# Interface edits in a minibinder against ribonuclease P protein component 4

Target, ribonuclease P protein component 4: MPRKHEAKKKVYRTIALRRIHFLFSLAETYALTGKLQLSDRYVALARKMSMKYLVPIPSQFSRRFCKHCYCYLLPSLNCRVRIHRGMIIMYCMKCKKFNRIPLHTRTSQSK

Starting minibinder, 70 residues: DRERLERFIERLMSQMGYSEETAERLKRFVARNPRIERKALRLVRAGRGRDVMRELIRAFELFPEEAKRQ

Folding the sequences together gives this model.
């Protein structure tokens, strides 16, 4: 019984993660065509999936939205991007707060 | 040197969390804009990786505006 219950939970989390990947691919597509309101909705849906099934959003996708107001970030459209002291600084123009991402400039063999 | 520039583009997009498709579109945008490409290549040859990233961020800021106008 516990093994069967645990396996069922893993299946739901796998499905939720696939849906999160799909939602972020849609969000990127809409953002690149200027439809940021739809992108924001897909981010909200992905966050709901994450919370419902207790699946963390992969860091690659969490970098695409503001950590403060959760709008989808795309440079010049709704955020400004600068490099400062080895960090990528993304300024969200909607909530006027900063989001920081580490910058690695050297091509390293991460193999 | 163009291959090294493309690896900088791939790294920037990956670090910011954007897809390989977006990275390829940025590569094409840079290739279609000789002033941007020449400056970026000059910086690559000089070993100034932070300045390469800064130039690519500028290109990325121009790129979504062009896509939005469809």
């Amino acid at each position: 019984m516990p093994r069967k219950h645990e396996a069922k939970k893993k299946v739901y989390r796998t499905i939720a993660l696939r849906r999160i990947h799909f939602l972020f691919s849609l969000a990127e597509t809409y953002a690149l065509t200027g439809k940021l309101q739809l992108s924001d909705r897909y981010v909200a849906l992905a966050r709901k999936m994450s919370m419902k099934y207790l699946v963390p959003i992969p860091s690659q996708f969490s970098r695409r939205f503001c950590k403060h107001c959760y709008c989808y970030l795309l440079p010049s459209l709704n955020c400004r991007v600068r490099i400062h002291r080895g960090m990528i600084i993304m300024y969200c123009m909607k909530c006027k707060k900063f989001n920081r991402i580490p910058l690695h400039t050297r091509t390293s063999q991460s193999k | 040197d163009r291959e090294r520039l493309e690896r900088f583009i791939e790294r920037l997009m990956s670090q910011m969390g954007y897809s390989e498709e977006t990275a390829e579109r940025l590569k094409r945008f840079v290739a279609r804009n000789p002033r941007i490409e020449r400056k970026a290549l000059r910086l690559v040859r000089a070993g100034r990786g932070r300045d390469v990233m800064r130039e690519l961020i500028r290109a990325f800021e121009l790129f979504p505006e062009e896509a939005k106008r469809q």

The site combines a charged patch (target Glu28, Arg63 and Arg64), a largely nonpolar loop (target Tyr72 to Leu77) and a hydrophobic strand surface (target Val81, Ile83 and Ile88) bordered by target Leu103. The binder meets it mainly with helix 1, the following loop and helix 4. All structures and binding outcomes here come from computation, and none has been measured. Each candidate is compared with the template, the best design so far, from which it is made.

## Helix 1 and the adjoining loop

The predicted binding outlook for Arg11Asp+Tyr18Ile is negative. In helix 1, Arg11 hydrogen-bonds to target Thr105, Arg106 and Thr107, a segment the shorter aspartate only grazes. In the loop, Tyr18 lies against target Arg64, Tyr72 and Leu74, whereas isoleucine hardly reaches the target. Either loss could be responsible, and the starting design remains the template.

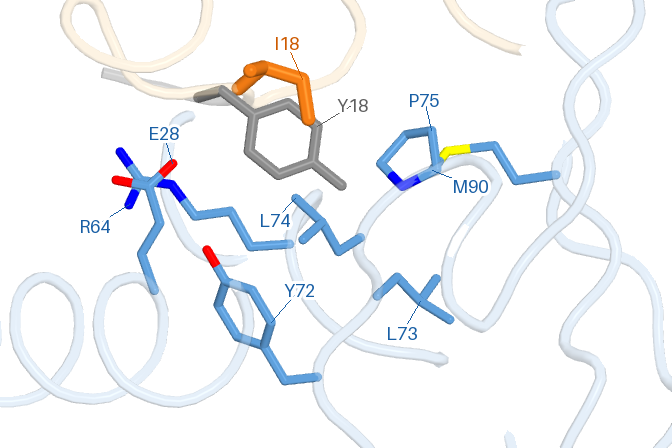
Tyr18Ile near target Arg64, Tyr72, Leu74 and Pro75, with the old side chain gray, the new one orange and target residues blue. The close-ups each come from a single predicted structure, whose polar contacts are dashed; the text follows the consensus of the predictions, so the two can differ.

Gln15Arg+Tyr18Phe likely favors complex formation in the model. Arg15, in helix 1, keeps the backbone hydrogen bond to target Arg63 and trades a bond to the backbone of target His104 for bonds to those of Pro102 and Leu103. Phe18, lacking the hydroxyl, loses the bond to target Leu73 and rests against target Glu28, Arg64 and Leu74. Neither edit can be credited alone, and both enter the template.

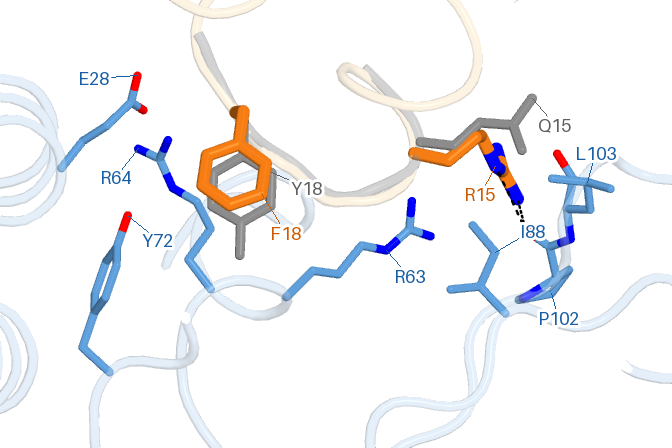
Gln15Arg+Tyr18Phe with target Glu28, Arg63, Arg64, Pro102 and Leu103.

## Helices 1 and 4 along the target's loops and strands

Following Arg15Asn+Phe60Leu, the binder is predicted to bind about as strongly as before. Asn15 retains only the backbone bond to target Arg63, and Leu60, in helix 4, holds target Pro75 but releases Leu74. New packing by binder Met16, Met53 and Pro64 may offset these losses. The template is unchanged.

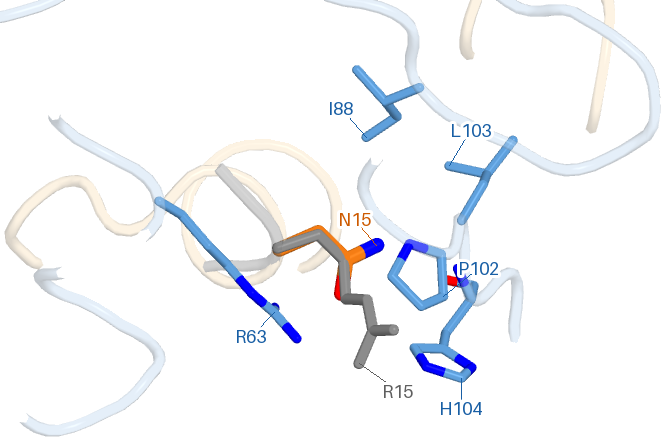
Arg15Asn with target Arg63, Pro102 and Leu103.

Arg15Glu+Glu61Ile seems to hurt modelled binding. Glu15 forms a salt bridge with target Arg63 but gives up the contacts with target Pro102 and Leu103. In helix 4, Ile61 still touches target Ser76, without the former backbone hydrogen bond or the packing against target Pro75. The new charge pair apparently does not outweigh the other changes, and both edits are dropped.

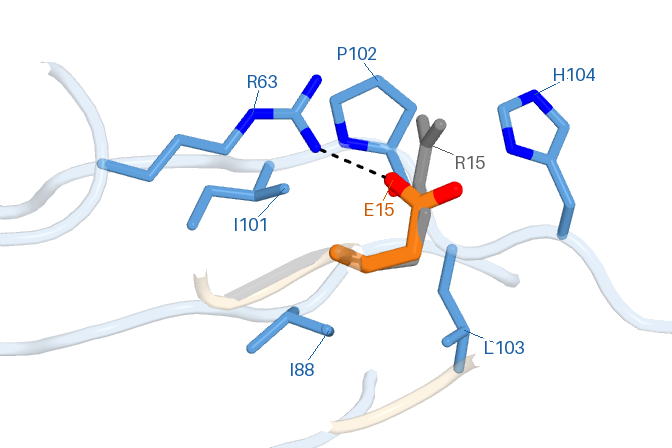
Arg15Glu with target Arg63, Leu103 and His104.

With Pro64Val, binding is expected to improve. Pro64, in helix 4, touches only target Leu74 in the template, while valine reaches target Leu74, Ser76 and Leu77. The hydrogen bond to target Ser76 also passes from the backbone of binder Glu61 to binder Glu65. A branched nonpolar side chain plausibly suits the two leucines, and removing proline may relax the helix. The edit is carried forward.

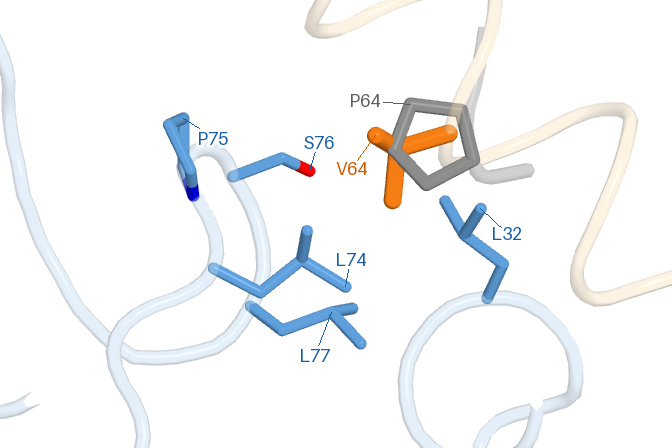
Pro64Val with target Leu74, Ser76 and Leu77.

For Ile57Phe+Phe60Val, the computed binding outlook is negative. Phe57, in helix 4, adds target Ile88 to its contacts with Val81 and Ile83, while Val60 loses target Leu74. Binder Met16, Met53 and Arg54 each lose an interaction, suggesting that the larger ring may displace its neighbors, although the two edits are not separated. Neither is kept.

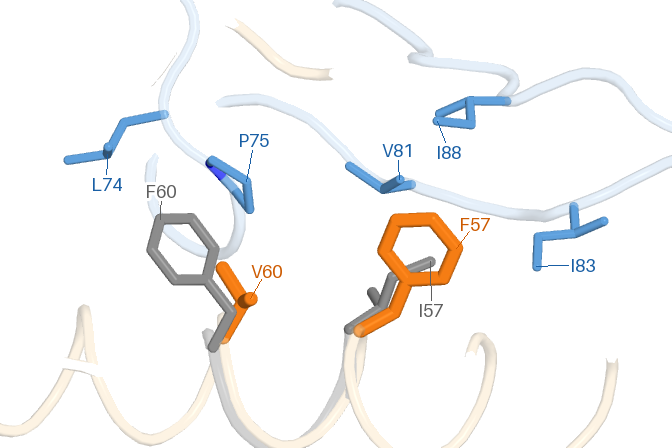
Ile57Phe+Phe60Val with target Leu74, Pro75, Val81, Ile83 and Ile88.

Phe60Tyr+Glu61His is predicted to strongly disfavor complex formation. Tyr60 gains a hydrogen bond to the backbone of target Pro75 but leaves Leu74, and His61 touches only target Ser76. Further along, binder Val64 loses target Ser76 and Leu77, and binder Glu65 loses its hydrogen bond. Helix 4 appears to sit less well on the target loop, and the template stands.

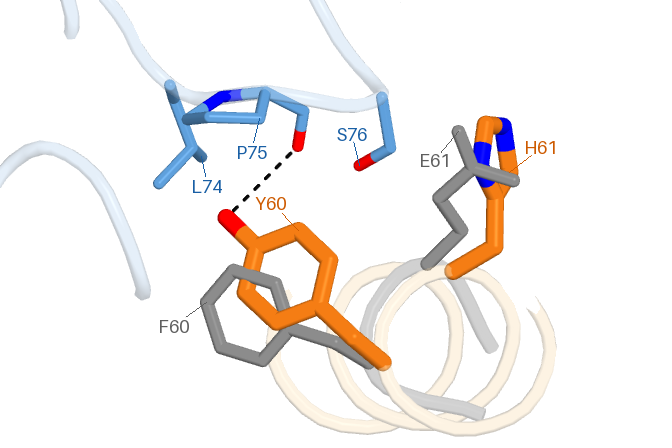
Phe60Tyr+Glu61His with target Leu74, Pro75 and Ser76.

Following Arg15Ser+Glu61Ala, modelled binding is about as strong as before. Ser15 keeps the backbone bond to target Arg63 and contacts target Leu103 and His104, while Ala61 only brushes target Ser76. Binder Arg11 also engages target His104, which may compensate. The long charged side chains seem replaceable in this combination, but the edits are not adopted.

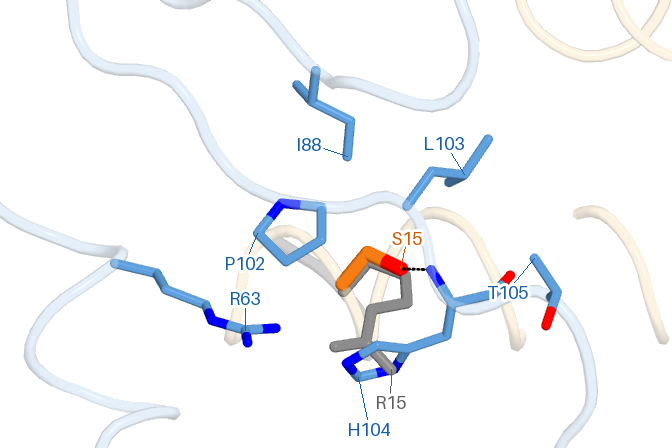
Arg15Ser with target Arg63, Leu103 and His104.

Arg15Phe appears to hurt predicted binding. The ring lies against target Arg63, Ile88, Ile101 and Leu103, but the hydrogen bond to target Pro102 disappears and binder Met53 loses target Leu103. Since asparagine and serine also lack that bond, a likelier explanation is that the rigid ring disturbs nearby packing. The template keeps Arg15.

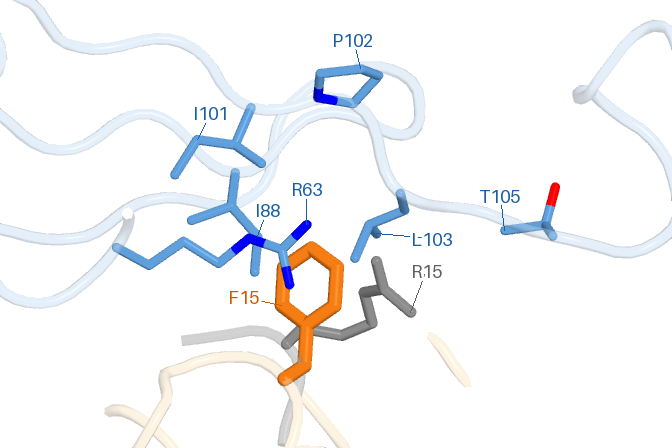
Arg15Phe with target Arg63, Ile88, Ile101 and Leu103.

With Ile57Val, computed binding is essentially untouched. Valine is one carbon smaller but still covers target Val81 and Ile83, so either branched residue seems adequate on this hydrophobic strand. Binder Phe60 loses target Leu74 at no evident cost. Ile57 stays in the template.

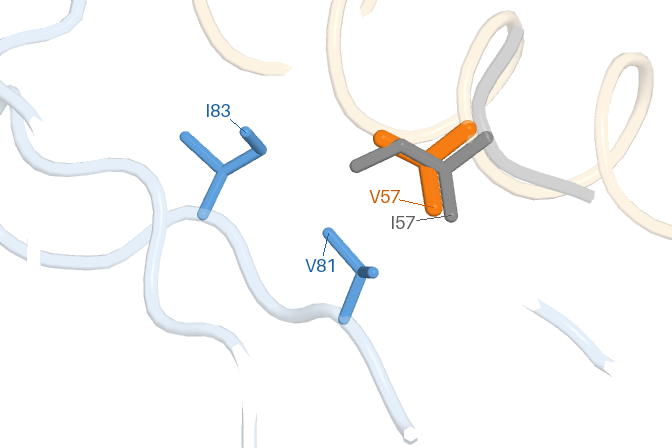
Ile57Val with target Val81 and Ile83.

The predicted binding outlook for Ala67Arg is neutral. Both residues at this helix 4 position only skim target Leu32, and arginine finds no charged partner. The position probably lies too near the rim for this change to matter, and alanine is retained.

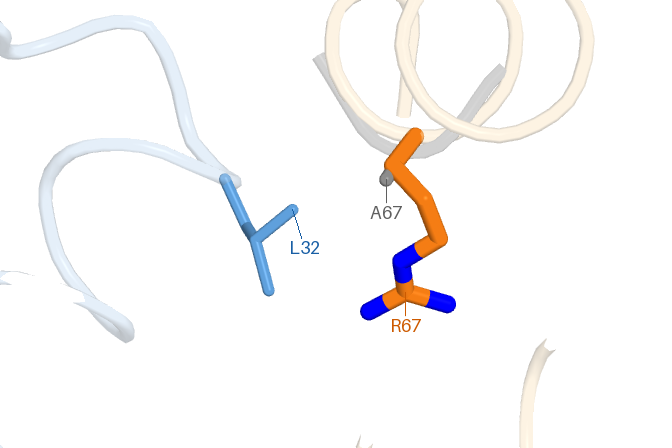
Ala67Arg with target Leu32.

## Around the target's charged patch

Leu12Lys likely disfavors complex formation, according to the prediction. Leu12, in helix 1, makes only glancing contact with target Ile88, whereas lysine hydrogen-bonds to the backbone of target Leu103. Binder Met16 shifts from target Ile88 to Arg63 and Ile101, and binder Phe18 loses target Pro75. Leucine may help position these neighbors through the binder's own packing, and it is kept.

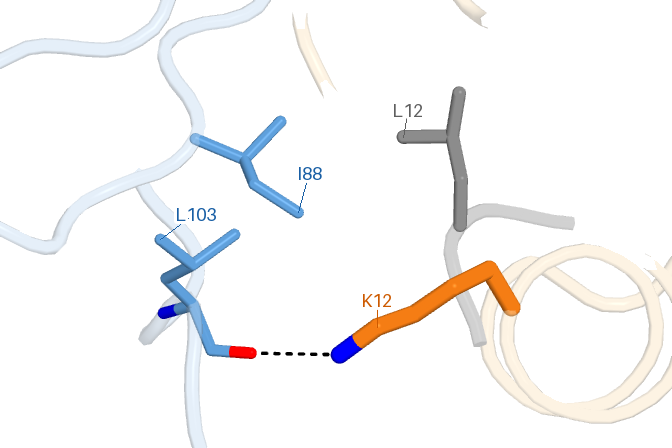
Leu12Lys with target Ile88 and Leu103.

Following Arg15Glu+Phe18Leu, the binder is expected to bind more weakly. Glu15 again pairs with target Arg63, replacing a close approach of like charges, but loses the bond to target Pro102. Leu18 retains target Glu28 and Arg64 without reaching Leu74 or Pro75. Spanning both patches may require a ring, although glutamate could share the blame. The candidate is set aside.

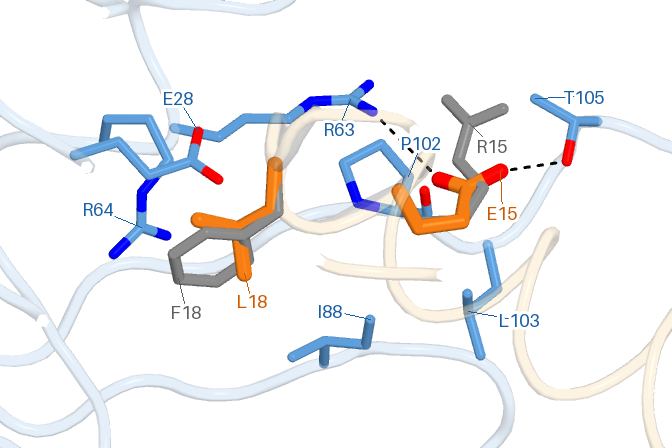
Arg15Glu+Phe18Leu with target Glu28, Arg63, Arg64 and Leu103.

Phe18Glu+Glu61Trp seems to hurt predicted binding severely. The binder cannot be placed reliably on the target, so no new contacts are available to explain the result. In the template's arrangement, Glu18 would bring a negative charge near target Glu28, and Trp61 would add bulk beside target Pro75 and Ser76. Either could interfere, and neither is retained.

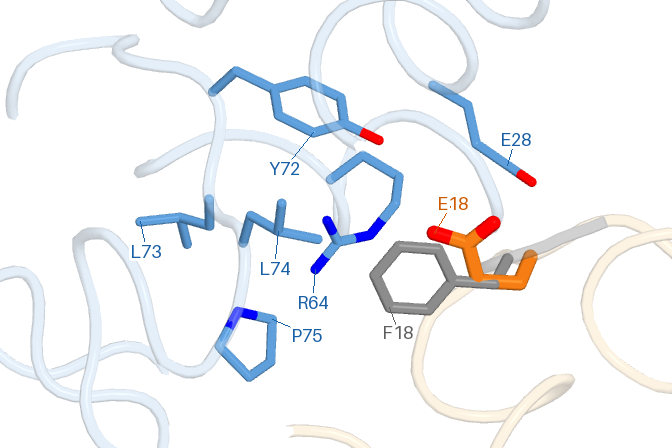
Phe18Glu, laid onto the template's pose, with target Glu28, Arg64, Leu74 and Pro75.

With Arg15Ala, binding is expected to stay much the same. Alanine preserves the backbone bond to target Arg63 and the contact with target Leu103. It removes both the bond to target Pro102 and the like-charge approach, effects that may cancel. Arginine thus seems to offer little net benefit over alanine, though it remains in the template.

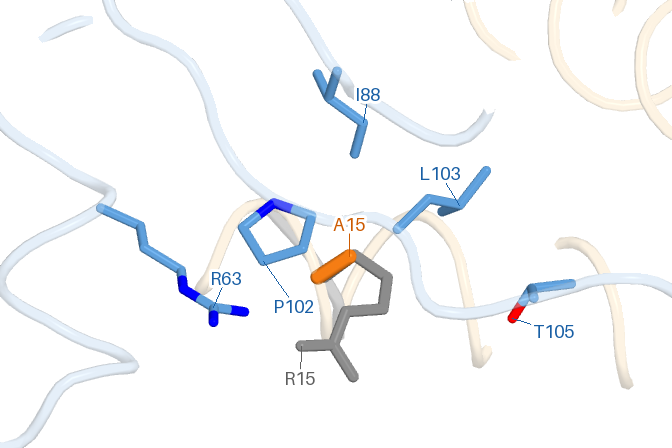
Arg15Ala with target Arg63, Pro102 and Leu103.

For Phe18Gly+Val64Tyr, the modelled binding outlook is strongly negative. Glycine has no side chain to fill the ring's place and scarcely meets target Glu28 and Arg64. Tyr64 keeps target Leu74 but exchanges Ser76 and Leu77 for Leu32 and Pro75. Both edits alter packing on the target loop, which plausibly accounts for the drop, and both are discarded.

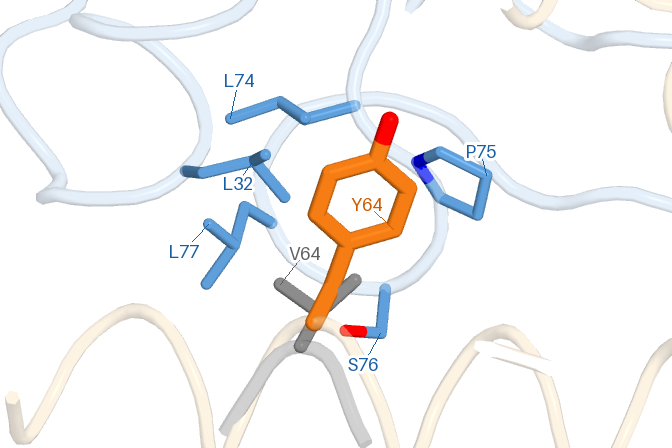
Val64Tyr with target Leu32, Leu74, Pro75, Ser76 and Leu77.

Gly17Leu+Arg54Lys is predicted to disfavor complex formation by a wide margin. Leu17 presses against target Gln60 and Arg63, where the loop glycine made little contact. Lys54, in helix 4, still touches target Ile83 but loses arginine's hydrogen bond to its backbone, and binder Met16 leaves target Ile88. The loop may need glycine's small size or flexibility, or the lost bond may matter. The template is retained.

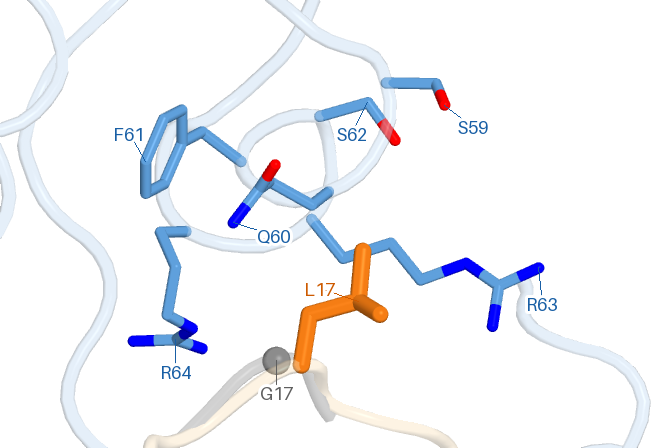
Gly17Leu with target Gln60, Arg63 and Arg64.

## The whole interface

The best design carries Gln15Arg+Tyr18Phe+Pro64Val and is predicted to bind far better than the starting minibinder.

Final sequence: DRERLERFIERLMSRMGFSEETAERLKRFVARNPRIERKALRLVRAGRGRDVMRELIRAFELFVEEAKRQ

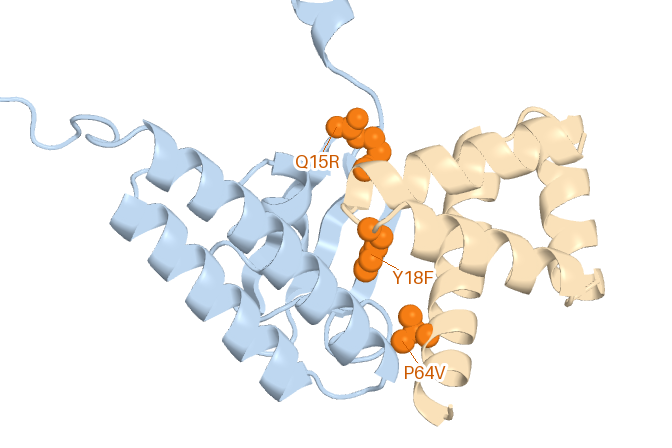
The final complex, with the target pale blue, the binder pale orange and side chains that differ from the start shown as orange spheres.

The predictions favor close nonpolar packing on the target loop from Leu74 to Leu77. The clearest evidence is for valine at binder position 64, the only gain traced to a single edit. Phenylalanine at binder position 18 links that loop to target Glu28 and Arg64, and every candidate without a ring there fares worse, though each carries a second edit. Binder position 60 takes phenylalanine or, in one pairing, leucine, and position 57 takes isoleucine or valine against target Val81 and Ile83. Binder Ser19 and Thr22 hydrogen-bond to target Glu28, but their importance is untested.

Binder position 15 bonds to target Arg63 through its backbone and accepts arginine or alanine, as well as serine or asparagine in paired edits. Position 67 accepts alanine or arginine. The predictions argue against phenylalanine at binder position 15 and lysine at 12. On the weaker evidence of paired edits, they also favor keeping binder Gly17 and Arg54, and avoiding glutamate at 15, bulky rings at 57, 61 and 64, and tyrosine at 60. An added hydrogen bond or salt bridge does not by itself signal better predicted binding, particularly when neighboring packing is lost.